Client: What is the target, and where does the binder sit?

Consultant: It is the UPF0102 protein FJZ97_07270 from Chloroflexota, possibly one domain of it. The site spans a helix, neighbouring strands and loops, and the C-terminal tail.

Client: The target sequence is MSPPSLGAWGEARAREHLLAQGYTLLASNWRCREGELDLVAEIEGTLVFVEVKTRRSTAYGRPEEAISARKARHLVQAALSYLEASQVADRDWRVDVIAITAARGPRLVQLEHFVDALHGERA

The starting binder, a nanobody, is QVQLQESGGGLVQAGGSLRLSCAASGNLSRFFGLGWYRQAPGKEREFVAGIVLRIPQYADSVKGRFTISRDNAKNTVYLQMNSLKPEDTAVYYCAAHDVSNDDPYWGQGTQVTVSS

Predicted complex (target, then binder):
């Protein structure tokens, strides 16, 4: 069996982070016609759709990889499809982004959790 | 219905600075992406800077010189443009991306002219 891809490794780190923060994991790699959801989680009654971005770092790091508007639209469309398919359209929900920077090995250098990434500013 | 109104354009000498503003009539929190595009005469409209899922993004040609930001209390998106060059001359458009449409909502545009 080949080693996991960097993306799969990063998703594992994100799952560990979410569990440590008290989230319940509901799904991974959920697919629909409009797009794909990396992770679906829940905390305190709120559904959380998580996009995981993993990139390599050098000794000085690299800029965080951007999320295109098209990809973001497909992510949000997939989230709405999940809500409809799971008959939970009335539940509170949000989209989070987890950005992971990995050194060789791979080794976790940085994990940033952007809570409620659609709105930009949160208390 | 969302209306976007740009302001802050004008004539500036190379090396100078301008700050563009884009005021929205609706709540900015409904949009997954907010950004600035520009169109020079005879060219296609091109991406300049945006905030997508709270992550700022910049075209390579403006990195280090331009900064995008938002003020949710004022429903306004800003583009701070420093170290301006003649090649930055264009009409600058504000854009807001909603899930319901393939195309964003556009403002009317504001002219930026950078003299050498």
């Amino acid at each position: 069996m080949s080693p996991p891809s960097l993306g799969a490794w990063g998703e594992a780190r994100a799952r560990e982070h979410l569990l440590a923060q008290g989230y319940t994991l509901l799904a991974s790699n959920w697919r629909c016609r409009e797009g794909e959801l990396d992770l679906v989680a829940e905390i305190e009654g709120t559904l959380v759709f998580v996009e995981v971005k993993t990139r390599r770092s050098t000794a000085y790091g690299r800029p965080e990889e951007a999320i295109s508007a098209r990809k973001a639209r497909h992510l949000v469309q997939a989230a709405l499809s999940y809500l409809e398919a799971s008959q939970v359209a009335d539940r509170d929900w949000r989209v989070d982004v987890i950005a992971i920077t990995a050194a060789r090995g791979p080794r976790l250098v940085q994990l940033e959790h952007f809570v409620d990434a659609l709105h930009g500013e949160r208390a | 219905q969302v209306q976007l109104q740009e302001s802050g354009g004008g004539l500036v000498q190379a090396g100078g600075s301008l700050r563009l503003s884009c005021a929205a009539s609706g709540n900015l929190s409904r949009f997954f992406g907010l950004g600035w595009y520009r169109q020079a005469p005879g060219k296609e409209r091109e991406f300049v800077a945006g905030i997508v899922l709270r992550i700022p993004q910049y075209a390579d040609s403006v990195k280090g010189r331009f900064t995008i930001s938002r003020d949710n209390a004022k429903n306004t998106v800003y583009l701070q443009m420093n170290s301006l060059k003649p090649e930055d001359t264009a009409v600058y458009y504000c854009a807001a991306h909603d899930v319901s449409n393939d195309d964003p909502y556009w403002g009317q545009g504001t002219q930026v002219t950078v003299s050498s």

Consultant: Numbering runs sequentially along each chain, without an antibody scheme. All structures and binding changes here are computational predictions, not measurements. Each candidate is compared with the baseline, the best design so far.

Client: How does L53F+I55H do?

Consultant: It scores far below the baseline. In CDR2, Leu53 nestles among the target's Ile67, Ala72, Val97, Ala117 and Leu118, and Ile55 touches target Val97. The candidate has no reliable pose. A bulky ring and a polar histidine may suit this aliphatic patch poorly, but their effects cannot be separated.

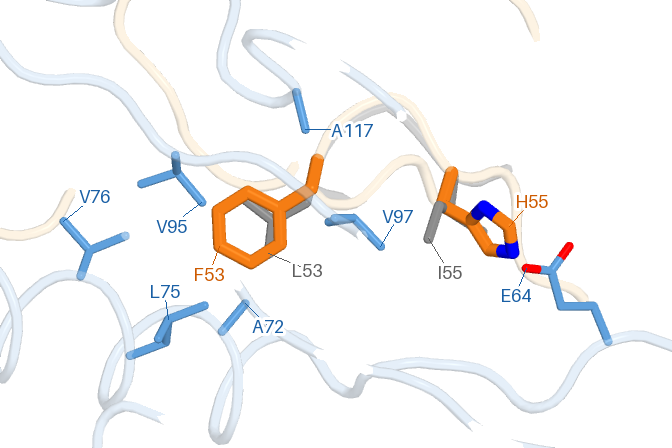
L53F+I55H near target Ala72, Val97 and Ala117, with old side chains gray, new ones orange and target residues blue. Each close-up shows one of several predicted models, with close polar atoms joined by dashes; the text follows the consensus of the predictions, so the two can differ.

Client: What about L53V+D102S?

Consultant: That brings a large predicted loss. Valine shortens the side chain at 53, while serine removes the CDR3 charge that pairs with target Arg73. Either could matter, and the binder's placement becomes uncertain.

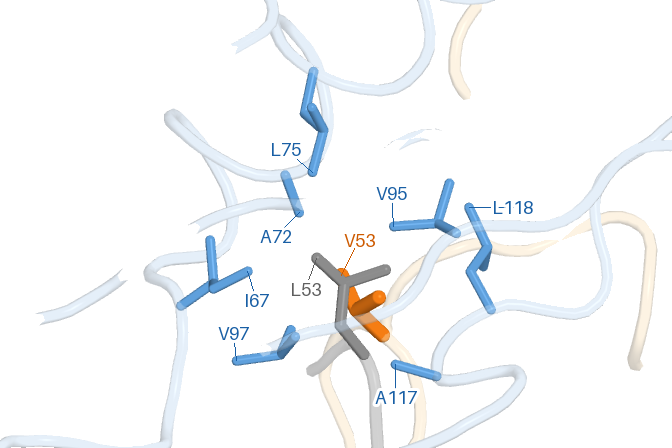
L53V beside target Ile67, Ala72 and Leu118.

Client: And F32L+I55T?

Consultant: It also scores far below, without a dependable pose. CDR1's Phe32 rests on Ala69, Ala72 and Arg73 of the target helix. Both replacements reduce hydrophobic surface, which plausibly loosens the fit.

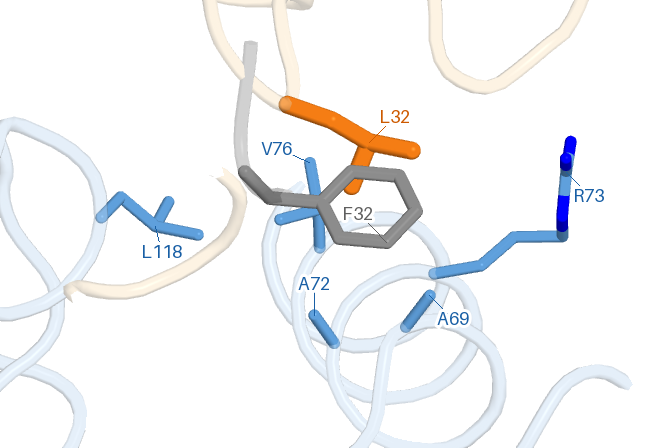
F32L near target Ala69, Ala72 and Arg73.

Client: What happens with R54G+H97K?

Consultant: The predicted loss is large. Binder Arg54 hydrogen-bonds to the target backbone at Val115 and Gly120, and pairs main chains with Ala117. Glycine gives up the side chain and adds flexibility. Lysine puts a positive charge where CDR3's His97 meets target Ala69. With no trustworthy pose, the cause stays open.

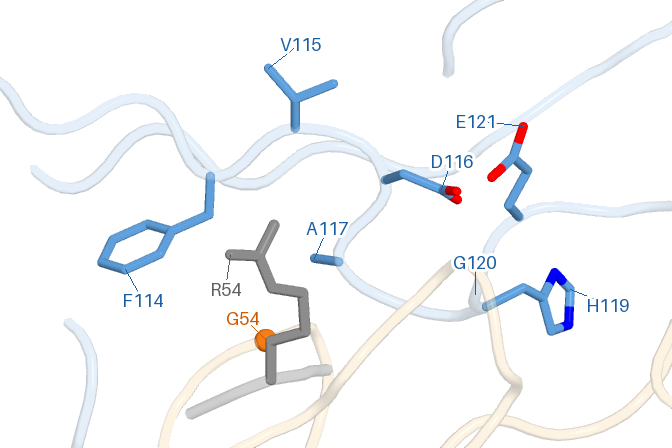
R54G near target Val115, Ala117 and Gly120.

Client: How about Q57W?

Consultant: It scores below the baseline, a plain loss, and its position is unresolved. CDR2's Gln57 lies against target Ala66 and hydrogen-bonds to the Ile67 backbone. Tryptophan probably cannot reproduce that bond with its large, rigid ring.

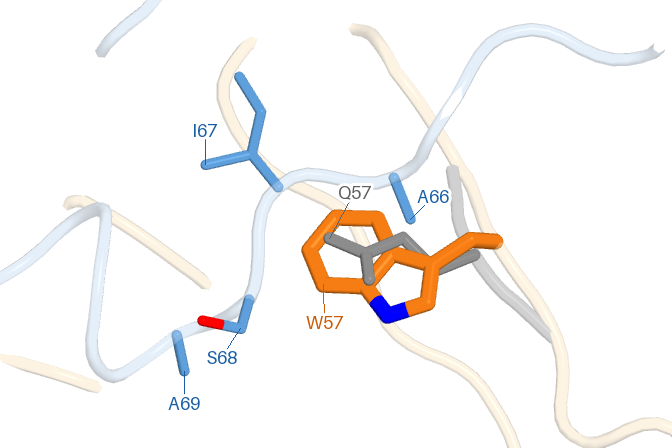
Q57W laid onto the earlier pose, beside target Ala66 and Ile67.

Client: What does L53M+V99D+D102W give?

Consultant: A large predicted loss, with no clear placement. Methionine reshapes the Leu53 contact, aspartate puts charge where CDR3's Val99 touches target Val76, and tryptophan removes the salt bridge to Arg73. No one replacement can be blamed.

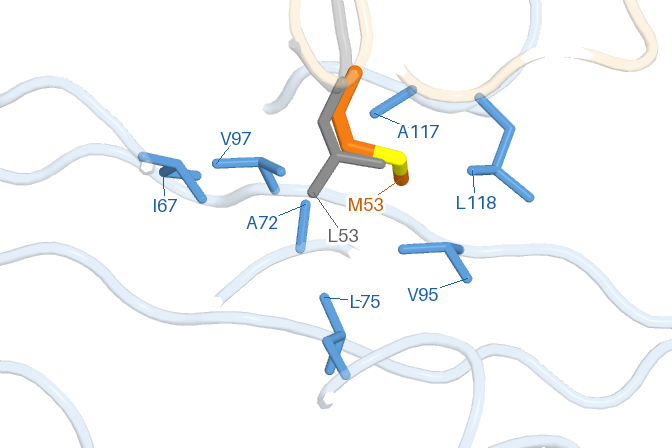
L53M laid onto the earlier pose, near target Ile67, Ala72 and Leu118.

Client: And F31S+V52P+I55L?

Consultant: This candidate lands far below the baseline. Binder Phe31 only grazes target Leu118, whereas Val52 sits on Ile67 and Ala69. Proline might distort CDR2, and leucine changes the branching at 55, but the pose is too uncertain to tell.

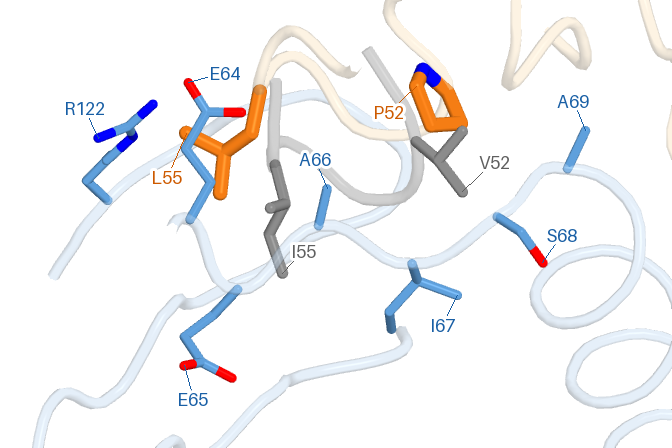
V52P+I55L near target Ala66, Ile67 and Ala69.

Client: What of S29W+L53G+R54L?

Consultant: The predicted loss is large here too, and no credible pose emerges. CDR1's Ser29 touches target His119 and makes a backbone hydrogen bond with it. Tryptophan adds bulk there, while CDR2 surrenders both leucine's packing surface and arginine's side-chain hydrogen bonding.

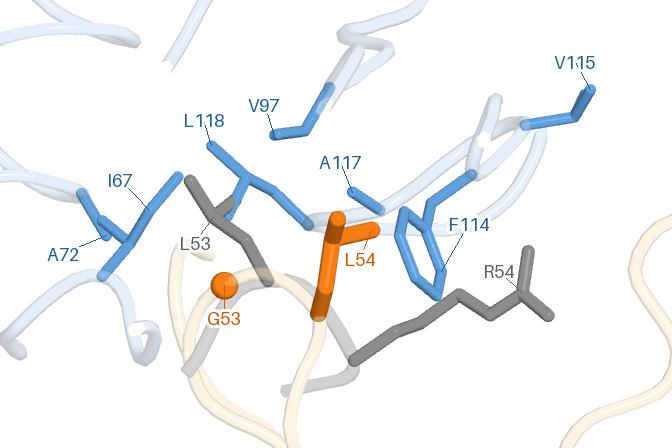
L53G+R54L near target Ile67, Val115 and Ala117.

Client: How does L53V fare alone?

Consultant: It scores far below, so this replacement is enough to unsettle the modelled complex even with Asp102 intact. Valine is shorter and branches nearer the backbone, so it presumably cannot fill leucine's space between target Ile67, Ala72 and Leu118.

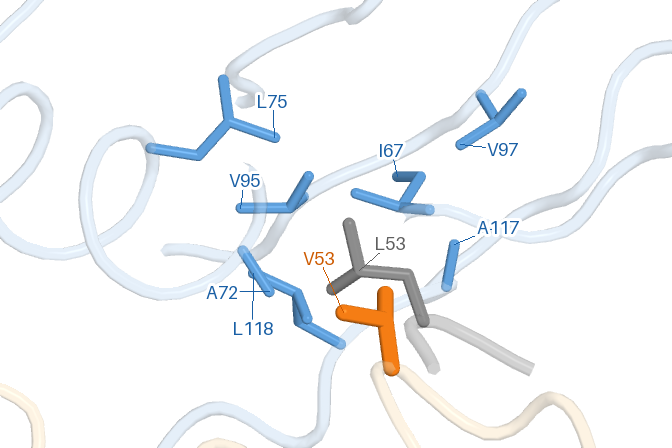
L53V among target Ile67, Val97 and Ala117.

Client: And S29Y+V52P+D102F?

Consultant: A large predicted loss, without a settled pose. It changes the binder's contacts with target His119, Ile67 and Arg73 at once. Both candidates with Pro52 score poorly, though neither isolates it.

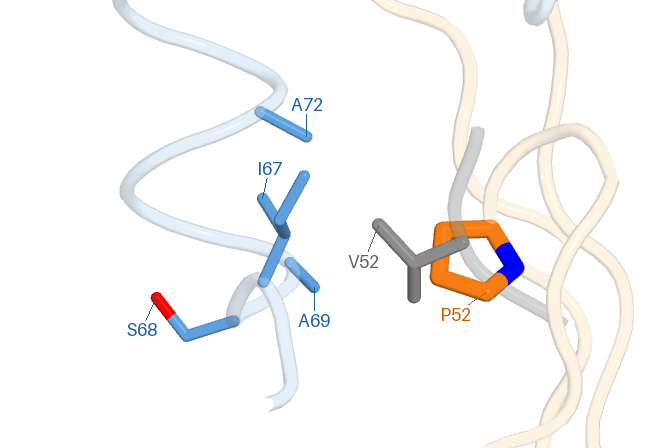
V52P laid onto the earlier pose, near target Ile67 and Ala69.

Client: What about L53I?

Consultant: It falls far below the baseline, again with uncertain placement. Isoleucine matches leucine's size and hydrophobicity but branches like valine. The target's hydrophobic patch therefore seems to select for leucine's shape.

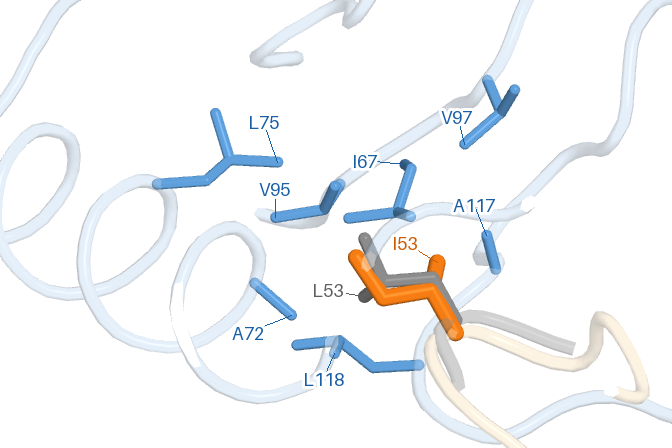
L53I beside target Ile67, Ala72 and Leu118.

Client: And S29T+L53I+D98W?

Consultant: The result is a large predicted loss. Threonine alters the contact with target His119, and tryptophan enlarges a CDR3 residue that merely brushes Arg73. No reliable pose appears, which L53I alone could explain.

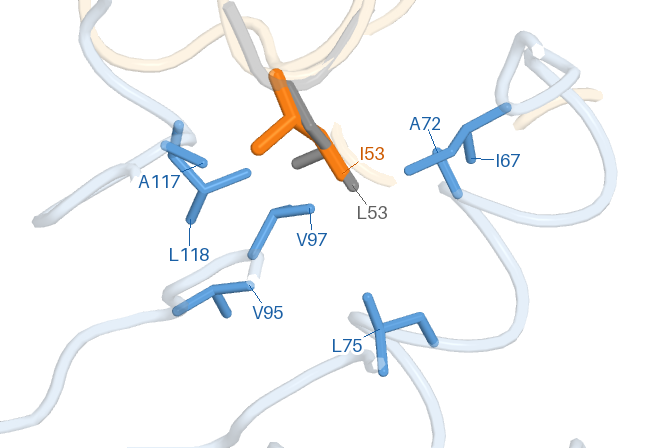
L53I laid onto the earlier pose, near target Ile67, Val97 and Ala117.

Client: How does S29Y+D102P do?

Consultant: It scores above the baseline and takes its place. Where Ser29 engaged only target His119, Tyr29 lies along His119, Gly120 and Arg122, pairing backbones with Gly120 and hydrogen-bonding to Arg122. Pro102 trades the salt bridge for a backbone hydrogen bond with Arg73.

Elsewhere, binder Phe32 reaches Leu118, and Arg54 adds Phe114 and the Asp116 backbone. Val52 loses Ala69, and Val99 its bond to Arg73. A broader hold on the tail may explain the gain, but Tyr29 also appears in a losing candidate, and neither replacement is tested alone.

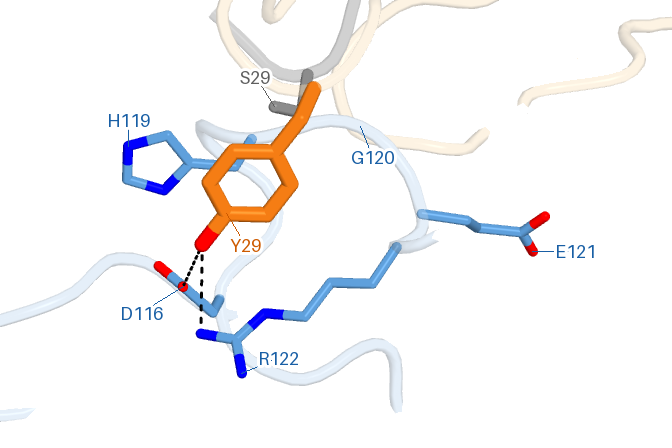
S29Y near target His119, Gly120 and Arg122, with the old binder laid onto the new pose.

Client: What does I55M+P104L add?

Consultant: It scores about level, so the baseline stays. Met55 keeps isoleucine's contacts with target Val97 and Phe114 and adds Ile67. CDR3's Pro104 skims Arg73, while Leu104 finds no lasting partner. The pose shifts: binder Arg30 meets Trp93 and Phe31 engages His119, but Tyr29 leaves His119 and Gly120. These exchanges may cancel out.

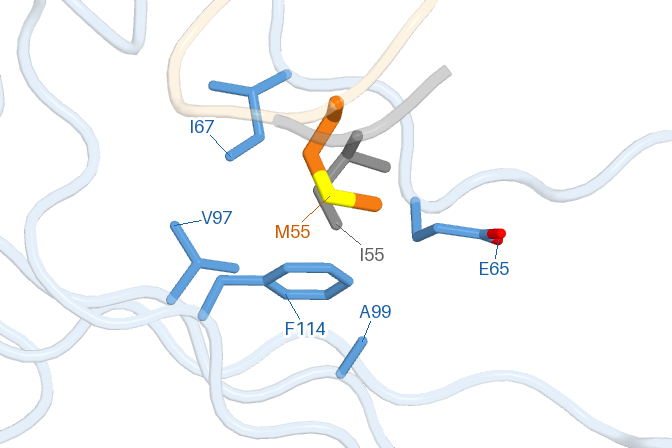
I55M near target Ile67, Val97 and Phe114.

Client: And L34M?

Consultant: That is a predicted gain, and it is carried forward. CDR1's Leu34 has no consistent target contact, whereas Met34 rests against His119, perhaps because its longer, flexible chain can reach the ring. The pose shifts with the same exchanges at Tyr29, Arg30 and Phe31. Since those bring no gain in the previous candidate, methionine's own contact is the likelier reason.

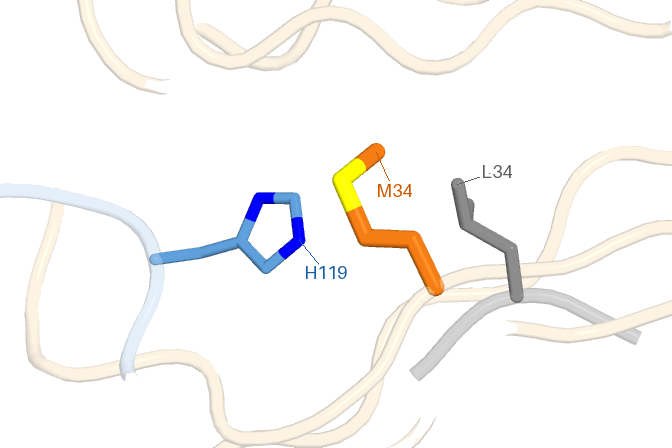
L34M beside target His119.

Client: What about R30L+F31I+D98S?

Consultant: It scores above the baseline and replaces it. Binder Arg30 touches target Trp93 and Leu118 but sits near the like-charged Arg122. Leu30 removes that repulsion, contacts Leu80, Trp93 and Arg122, and pairs backbones with Glu121. Ile31 preserves phenylalanine's packing and main-chain bond with His119.

In CDR3, Ser98 makes a backbone hydrogen bond with Arg73, which aspartate hardly touches. Asn101 gains one too, while Val99 loses contact with Leu80 and Pro102 its packing on Arg73. Leu30 offers an appealing explanation, but the gain belongs to all three together.

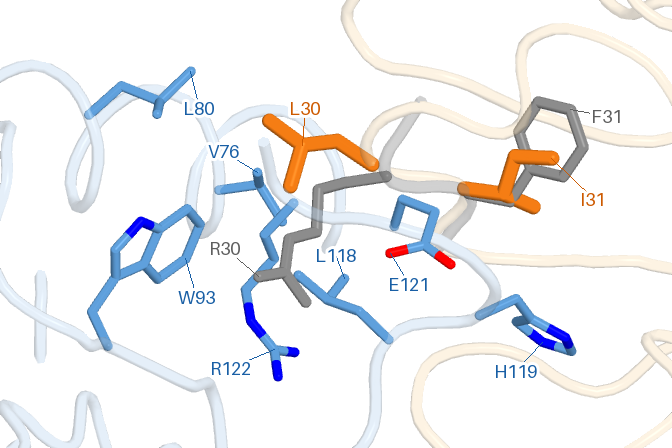
R30L+F31I near target Leu80, Trp93, His119 and Arg122.

Client: Which design is best overall?

Consultant: The one carrying S29Y+R30L+F31I+L34M+D98S+D102P. It scores far above the start, with a confidently predicted interface.

Its sequence is QVQLQESGGGLVQAGGSLRLSCAASGNLYLIFGMGWYRQAPGKEREFVAGIVLRIPQYADSVKGRFTISRDNAKNTVYLQMNSLKPEDTAVYYCAAHSVSNPDPYWGQGTQVTVSS

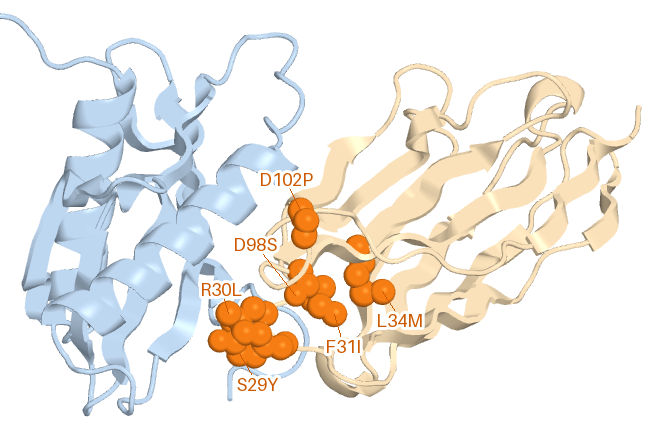
The final complex, with the target pale blue, the binder pale orange and side chains differing from the start as orange spheres.

Client: So what does this target want from a binder?

Consultant: The predictions favor leucine at binder position 53 against target Ile67, Ala72 and Ala117, flanked by hydrophobic residues at 52 and 55. They support retaining Gln57, and the best design also keeps aromatic Phe32 on the helix and Arg54 bonded to the Val115 backbone.

Along the target's tail, they favor backbone pairing with His119 and Glu121, and Met34 against His119, which framework Arg70 also contacts. As part of combinations, they favor Tyr29 by Arg122, uncharged Leu30 by Leu80 and Trp93, and aliphatic Ile31. Target Arg73 can be held by backbone hydrogen bonds from CDR3, without the original salt bridge.

They argue against valine or isoleucine at 53 and tryptophan at 57. More tentatively, they discourage proline at 52, polar residues at 55 and positive charge near target Arg122.